Researcher: The target is a MaoC-like domain-containing protein from Alphaproteobacteria, possibly just one domain of it: MQQAIEQLFLEDFSTAQTFPGPSRNISKADVLSFAALTGDKHPLHYNDDYAKSTRFGRPIVHGLHLMALTALGATQLSRQLTASMIALLEQQASFKKPVFEDDTVRSQFEIERIEHRPGRVWGKLRIKVRLLNQRDEIVLAGQHVYAIRYRAGAKVQGNA

The starting design is a 64-residue minibinder: GLSELSDEDLAQLDEDEFISIVGFFLYQEENPGLSKKEALEQFFKDYSNIEEKLRKRMREILLK

A model of the two together, with the target as the first chain:
């Protein structure tokens, strides 16, 4: 049952609110696509003999691929931000555990801080992000900062 | 939308100005049927606390 999607603006968020993200299995094809897209063909991600000699023992998923999997645009929340999401301003991540081909990861989001900007039409939404694997281990922890529009004061006629 | 701005316009904007202009284009999509000038003036009425320096700058960029 699908109704018009309620749009959220900066005033609608509170600290400590949490939002789920999607769960995604990471296939070999996904790893190859990321390598092709970025040009990052370091053998750590492909070469079994090379990776066997490392502390990981087998090829690992690119760290930057994991950062991309924190994309807010892949979440259900993003459907409510069409009117208000202006830009991703900052991203930070720390990599906690290796992720391998065929692992499944899921994202989690928590509103850490709302930074208001008096005299502007937008403020900053700082979101703590995590990726967890299929064993509920944190593999990535980090932050996003987004520019999010304030709700307009008076309603404008013709507003959809 | 952003396609209405030349490469030269875009190069003049600091980050805060760029983000505010994108915010205006999102507002404009919610208010079809207004000219860009009409939408901008209504935008300033609906966001009545915007600093005058920013208002002036947005007019300069958007209403060339």
């Amino acid at each position: 049952m699908q109704q018009a999607i309620e749009q959220l603006f900066l005033e609608d968020f509170s600290t400590a609110q949490t939002f789920p993200g999607p769960s995604r299995n990471i296939s070999k094809a996904d790893v190859l696509s990321f390598a092709a897209l970025t040009g990052d063909k370091h053998p750590l991600h492909y070469n079994d003999d090379y990776a066997k000699s490392t502390r990981f023992g087998r090829p690992i998923v690119h760290g930057l691929h994991l950062m991309a999997l924190t994309a807010l645009g892949a979440t259900q929340l993003s459907r409510q931000l069409t009117a208000s999401m202006i830009a991703l301003l900052e991203q930070q991540a720390s990599f906690k555990k290796p992720v391998f081909e065929d692992d499944t990861v899921r994202s989690q989001f928590e509103i850490e801080r709302i930074e208001h900007r008096p005299g502007r039409v937008w403020g900053k939404l700082r979101i703590k992000v995590r990726l967890l694997n299929q064993r509920d281990e944190i593999v990535l922890a980090g932050q996003h900062v987004y520019a999010i529009r304030y709700r307009a004061g008076a309603k404008v006629q013709g507003n959809a | 939308g952003l396609s209405e701005l030349s490469d030269e316009d875009l190069a003049q904007l600091d980050e805060d100005e760029f983000i505010s202009i994108v915010g205006f284009f999102l507002y404009q999509e919610e208010n079809p049927g207004l000219s860009k000038k009409e939408a901008l003036e209504q935008f300033f009425k609906d966001y009545s606390n915007i600093e005058e320096k920013l208002r002036k700058r947005m007019r300069e960029i958007l209403l060339k």

How does it sit on the target?

Modeller: All structures and effects on binding here are computed predictions, not laboratory measurements. Residues numbered up to 64 in this discussion are the binder's; higher numbers are the target's.

The binder's second helix lies against the target's strands, with Ile19 on Ile86, Trp122 and Ala147, and Val22 on Ile86. Charges flank this hydrophobic patch: Asp16 forms salt bridges with Arg117 and Arg120 and a hydrogen bond with Trp122, while Glu30 pairs with Arg149. The third helix and the following loop meet the target's loops, with Phe43 on Val121, Asp46 against Ala152 and Gly153, and Tyr47 between Val121 and the stretch from Arg149 to Ala152.

Researcher: Taking that as the working design, what does Asn49Asp do?

Modeller: Asn49, in the binder's loop, only grazes target Gly119 and Arg120. Predicted affinity is about the same, so Asn stays. Aspartate just brushes Gly119, and its charge apparently finds no steady partner.

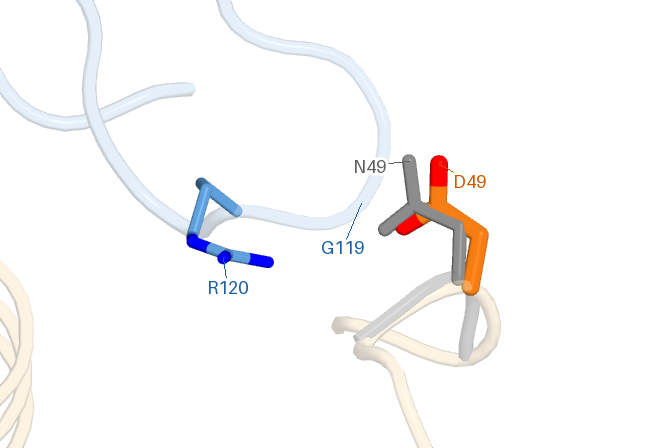
Asn49Asp near target Gly119 and Arg120, with the old side chain in gray, the new one in orange and target residues in blue. Only one of the repeated predictions is pictured each time, with dashes for its possible hydrogen bonds; the description keeps to bonds found in a majority of the models.

Researcher: And Ile50Phe, next door?

Modeller: Ile50 rests against target Val121. This candidate is expected to be a much weaker binder and is dropped. It has no reliable bound structure, so I can only suggest that a rigid, purely nonpolar ring fits poorly here.

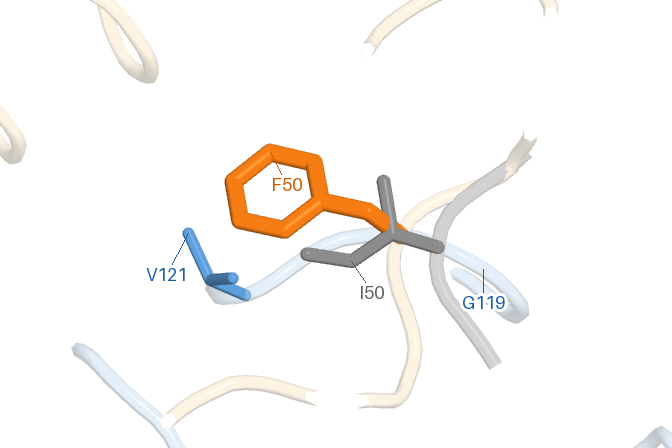
Ile50Phe beside target Gly119 and Val121.

Researcher: What about Asp9Ala, in the first helix?

Modeller: Asp9 has no lasting contact with the target. The replacement leaves predicted affinity essentially unchanged and is not kept. Alanine makes no contact either, as suits a position away from the interface.

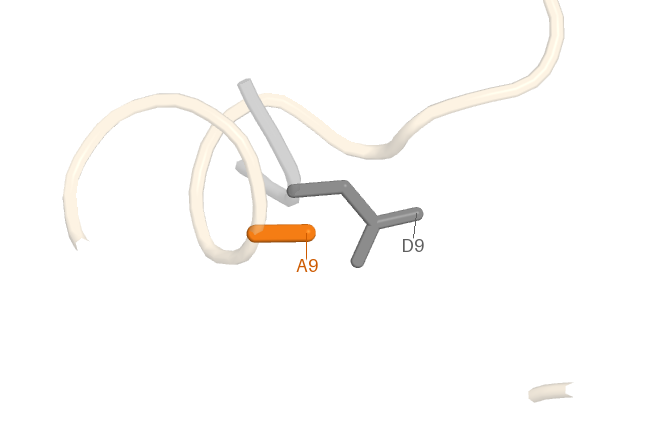
Asp9Ala, with no target residue near enough to show.

Researcher: How does Gln42Trp fare?

Modeller: Gln42, in the third helix, also lacks a steady target partner. Predicted affinity decreases sharply, so Gln stays. The complex cannot be modelled with confidence, and the old contacts don't explain the loss. A position without contacts may still be unable to take a bulky ring.

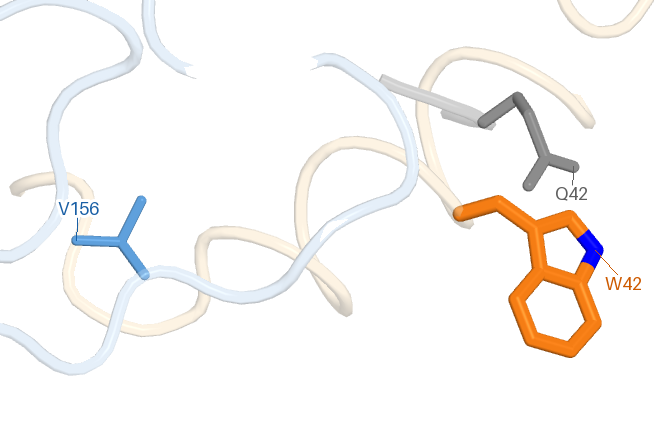
Gln42Trp with target Val156.

Researcher: Suppose Leu26Asp, Tyr27Leu and Asn49Gln come together.

Modeller: In the second helix, Leu26 skims target residues Thr82 to Ile86 and Arg149, and Tyr27 leans on Ala152. Asn49 lightly touches Gly119 and Arg120. The candidate comes out far behind in the prediction and is discarded, with no dependable placement. A charge near the hydrophobic patch or the loss of the tyrosine ring could be responsible, but the effects can't be separated.

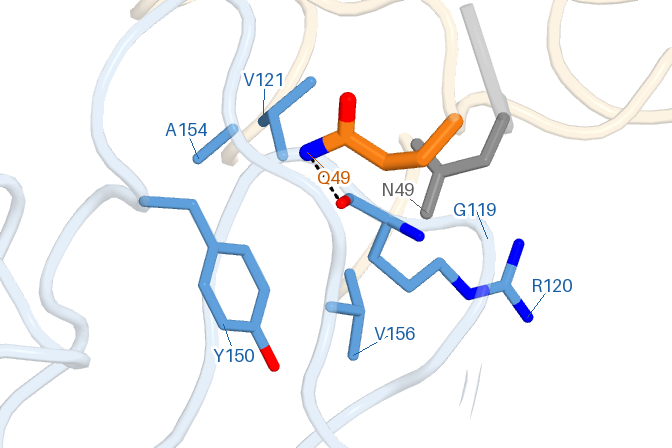
Asn49Gln among target Gly119, Arg120, Val121, Tyr150, Ala154 and Val156.

Researcher: What happens with Glu51Gln?

Modeller: Glu51, in the loop, has a salt bridge with target Arg120 and a backbone hydrogen bond with Gly119. The replacement is expected to reduce affinity, so Glu remains. The new contacts are uncertain, but glutamine keeps roughly the shape while losing the charge, which suggests the salt bridge matters.

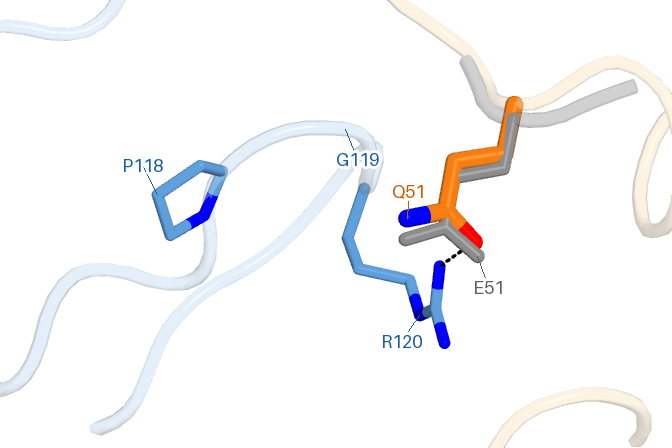
Glu51Gln beside target Pro118, Gly119 and Arg120.

Researcher: And Glu15Phe, Ile19Phe and Glu30Asp, all in the second helix?

Modeller: Glu15 just reaches target Leu89, Ile19 sits on Ile86, Trp122 and Ala147, and Glu30 pairs with Arg149. Predicted affinity decreases greatly, and none is kept. No trustworthy arrangement emerges. The rings may crowd the strands, or the shorter aspartate may fall short of Arg149; neither explanation is isolated.

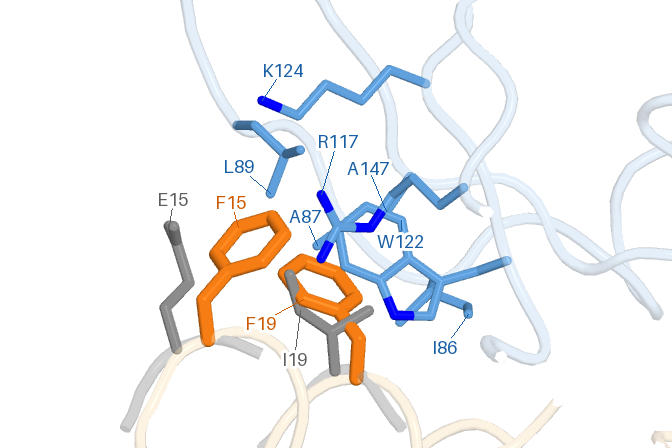
Ile19Phe and Glu15Phe, laid onto the earlier design's pose, near target Ile86, Leu89, Trp122, Lys124 and Ala147.

Researcher: What does Tyr27Val do by itself?

Modeller: Tyr27 lies against target Ala152. The valine candidate is expected to be a weaker binder, so Tyr stays. Its position on the target is unresolved. Valine may be too short to cover the same surface, and its branched side chain is generally less suited to helices.

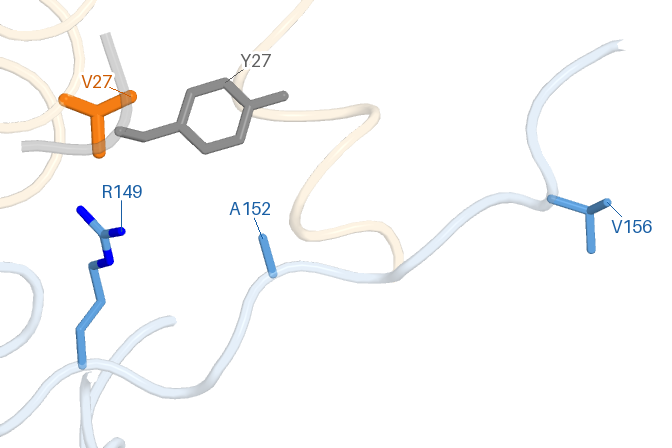
Tyr27Val with target Arg149, Ala152 and Val156.

Researcher: And Leu54Val, in the fourth helix?

Modeller: Leu54 touches target Arg120. The candidate comes out about level in the prediction, and the working design keeps Leu. Valine still reaches Arg120, so the smaller side chain seems to do the same job.

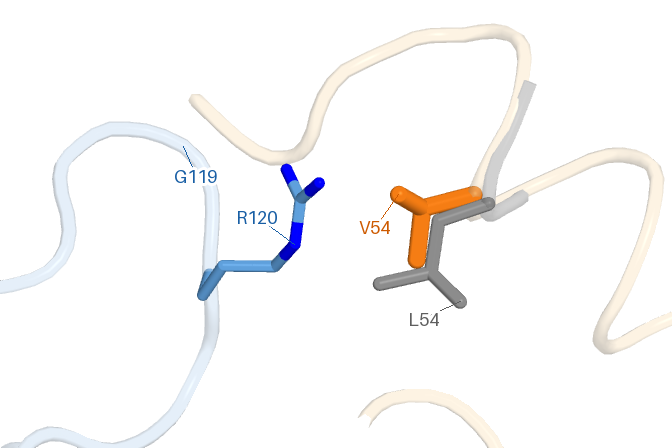
Leu54Val near target Gly119 and Arg120.

Researcher: What about Ile50Tyr?

Modeller: This again replaces the isoleucine resting on target Val121. Predicted affinity increases, and the candidate becomes the working design. Tyr50 lies along Arg120 and hydrogen-bonds to the backbone of Val121. Its neighbours adjust: Tyr47 gains contact with Arg120, Ser48 makes a backbone hydrogen bond with Gly119, and Asn49 bonds to the backbone of Pro118. Asp16's packing against Arg120 and Glu51's backbone bond with Gly119 are lost.

Phenylalanine lacks only the hydroxyl and fares far worse, so the likely advantage is a polar tip that anchors the ring to exposed target backbone.

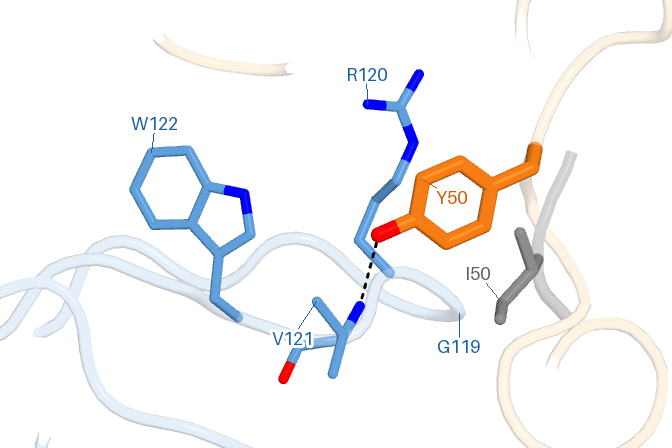
Ile50Tyr with target Gly119, Arg120, Val121 and Trp122.

Researcher: On that design, how do Ile19Met, Leu26Met and Gln42Lys do together?

Modeller: Ile19 now touches target Ile86, Leu89, Trp122 and Ala147, Leu26 rests on Arg149, and Gln42 still has no stable partner. The combination is expected to enhance affinity, and all three carry forward. Met19 keeps those contacts and adds Ala87, Met26 adds Ser84, and Lys42 makes no steady contact. Elsewhere, Glu15 settles against Trp122 and forms a salt bridge with Lys124, while Asp46 loses its packing against Gly153. Flexible methionines may follow the surface better, though no single replacement can take the credit.

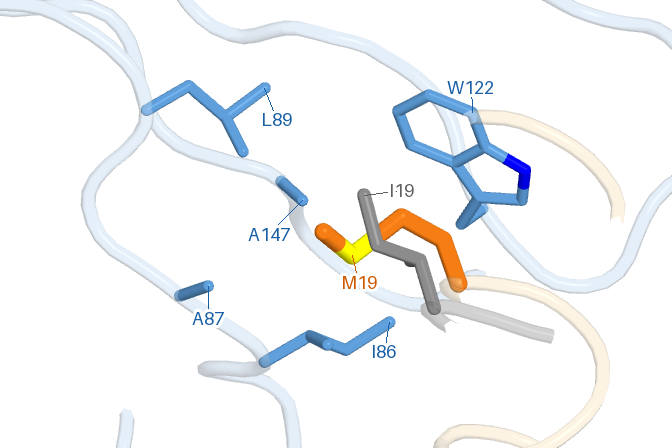
Ile19Met against target Ile86, Ala87, Leu89, Trp122 and Ala147.

Researcher: What does the prediction make of Tyr27Asn?

Modeller: Tyr27 still leans on target Ala152. This candidate comes out far behind in the prediction and is set aside. It has no convincing bound arrangement. Together with the valine result, that suggests the large ring matters, perhaps also for supporting the binder's own fold.

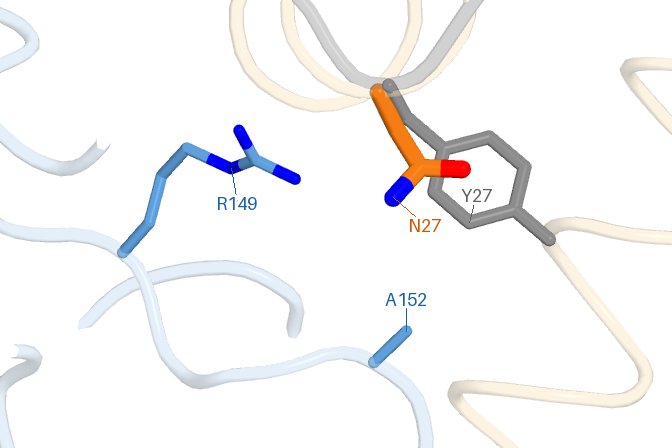
Tyr27Asn, laid onto the earlier design's pose, near target Arg149 and Ala152.

Researcher: And Tyr50Leu?

Modeller: Tyr50 lies along target Arg120 and bonds to the Val121 backbone. Predicted affinity decreases, so Tyr is retained. Leucine touches both residues, but its side chain cannot make the hydrogen bond. The Glu15 salt bridge with Lys124 disappears, as do the contacts of Met19 with Leu89 and Tyr47 with Arg120. Gains elsewhere, including Met26 on Ile86 and Glu51's restored backbone bond, apparently don't compensate.

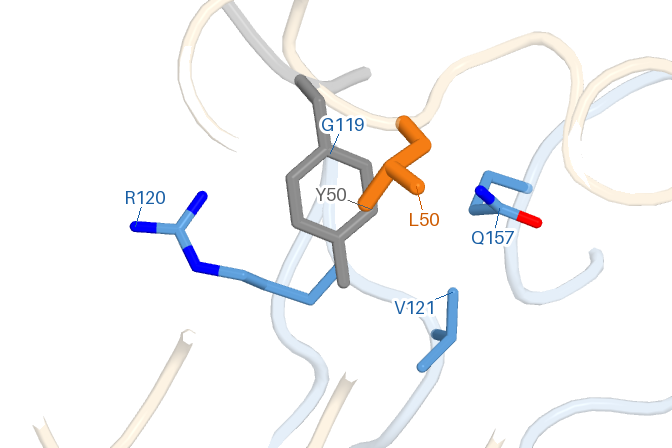
Tyr50Leu with target Gly119, Arg120, Val121 and Gln157.

Researcher: How about Asn49Gly?

Modeller: Asn49 now bonds to the backbone of target Pro118 and rests on Gly119, while its own backbone bonds to Gly119 and Arg120. The candidate comes out ahead in the prediction and becomes the working design. Gly49 keeps only the bonds made through its backbone and adds nothing, so contacts don't explain the gain. Glycine allows backbone angles that strain other residues, which may let the two loops meet more comfortably.

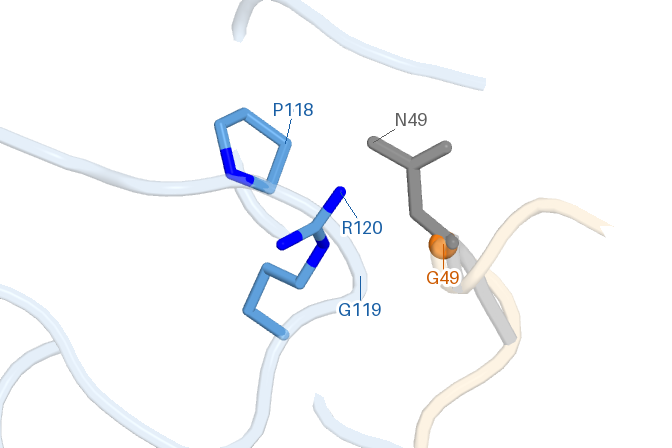
Asn49Gly beside target Pro118, Gly119 and Arg120.

Researcher: And Gly49Tyr from there?

Modeller: Gly49 holds target Gly119 and Arg120 through its backbone. The replacement is expected to reduce affinity greatly, so Gly stays. Tyrosine reaches Gly119, Val156 and Gln157, and some packing appears elsewhere, but those backbone bonds go. So do Ser48's bond with Gly119, and Tyr47's contact with Arg120 and bond to Ala152. The ring probably displaces the loop, trading well-placed hydrogen bonds for less useful surface contact.

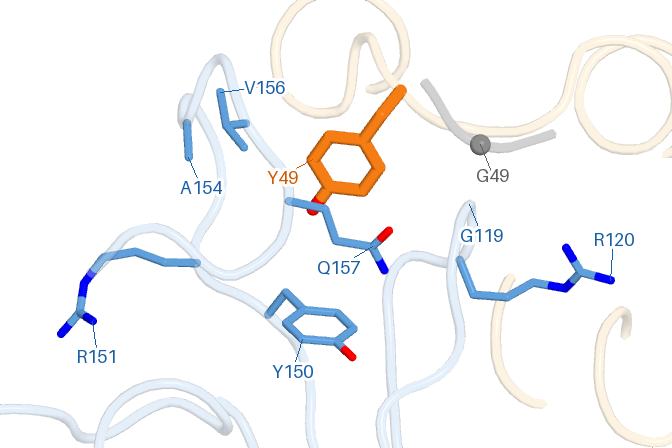
Gly49Tyr among target Gly119, Arg120, Tyr150, Arg151, Val156 and Gln157.

Researcher: What if Met26Asp, Tyr50Ile and Glu51Ser are combined?

Modeller: Met26 rests on target Arg149, Tyr50 engages Arg120 and the Val121 backbone, and Glu51 pairs with Arg120. This is expected to be a far weaker binder and is not adopted. Its contacts can't be assigned reliably. The loss fits the earlier single replacements of Tyr50 and Glu51, but each one's share, and that of Asp26, is unknown.

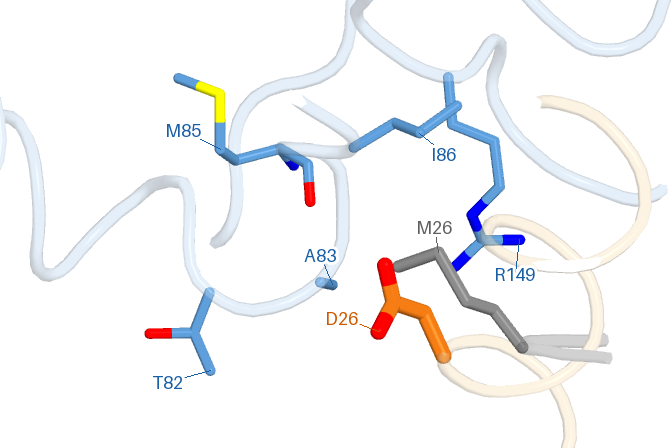
Met26Asp near target Thr82, Ala83, Met85, Ile86 and Arg149.

Researcher: How does Tyr50Leu fare now that Gly49 is beside it?

Modeller: Tyr50 has the same hold on target Arg120 and Val121 as before. Predicted affinity decreases steeply this time, and Tyr stays. Leucine again touches both without the hydrogen bond, and the same Glu15, Met19 and Tyr47 contacts vanish, although Met26 gains Ala83 and Ser84 and Asp16 regains its packing against Arg120. A more flexible loop may depend more on its tyrosine anchor.

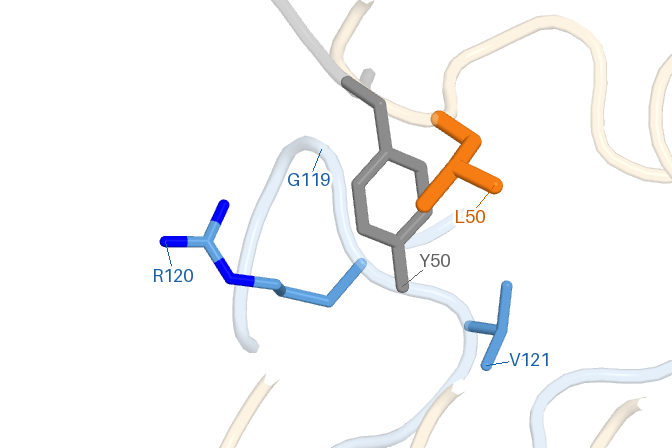
Tyr50Leu beside target Gly119, Arg120 and Val121.

Researcher: And Met19Val?

Modeller: Met19 currently covers target Ala87, Leu89, Trp122 and Ala147. Predicted affinity hardly changes, and the working design keeps Met. Valine holds Trp122 and Ala147 and exchanges Ala87 and Leu89 for Ile86. The patch seems to accept different aliphatic shapes, another reason not to credit Met19 alone for the earlier gain.

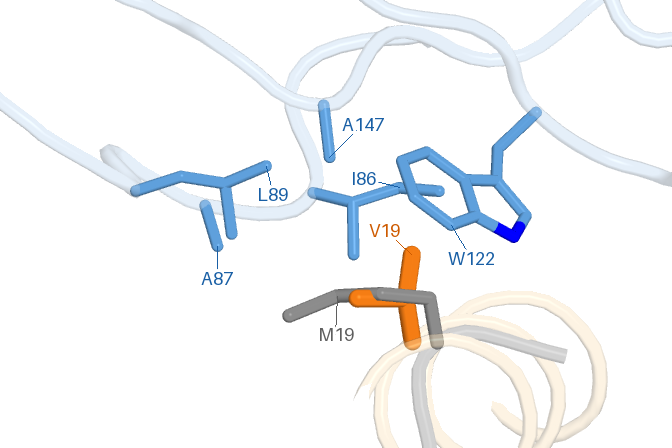
Met19Val against target Ile86, Ala87, Leu89, Trp122 and Ala147.

Researcher: Which design is best overall?

Modeller: The one carrying Ile19Met, Leu26Met, Gln42Lys, Asn49Gly and Ile50Tyr. It is expected to be a much stronger binder than the starting design, and its interface is modelled with confidence.

Its sequence is: GLSELSDEDLAQLDEDEFMSIVGFFMYQEENPGLSKKEALEKFFKDYSGYEEKLRKRMREILLK

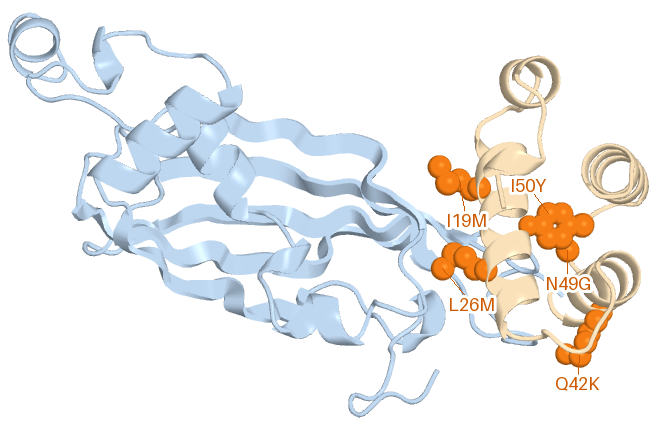
The whole final complex, with the target in pale blue, the binder in pale orange and side chains that differ from the start as orange spheres.

Researcher: So what does this target want from a binder?

Modeller: The predictions favor a helix that presents aliphatic side chains to the target's strands: Met or Val at 19 against Trp122 and Ala147, Val22 on Ile86, and Met26 along Arg149. Around them, acidic residues meet the target's positive charges: Glu15 with Lys124, Asp16 with Arg117 and Arg120, and Glu30 with Arg149. Most of these roles rest on modelled contacts rather than isolated replacements.

They also favor a close fit to the target's loops. Phe43 covers Val121, Asp46 bonds backbone to backbone with Gly153, and Tyr47 bonds to the backbone of Tyr150 and Ala152. Ser48 and a flexible Gly49 pair with the backbone of Gly119, Tyr50 supplies a ring for Arg120 and a hydroxyl for Val121, and Glu51 offers Arg120 a negative charge.

The predictions argue against Phe or Leu at 50, a bulky ring at 42 or 49, neutralizing Glu51, and shrinking Tyr27, even though it has no steady target contact in the final model. Aspartate at 26 or 30 and phenylalanine at 15 or 19 are suspect too, but only on the evidence of combined replacements.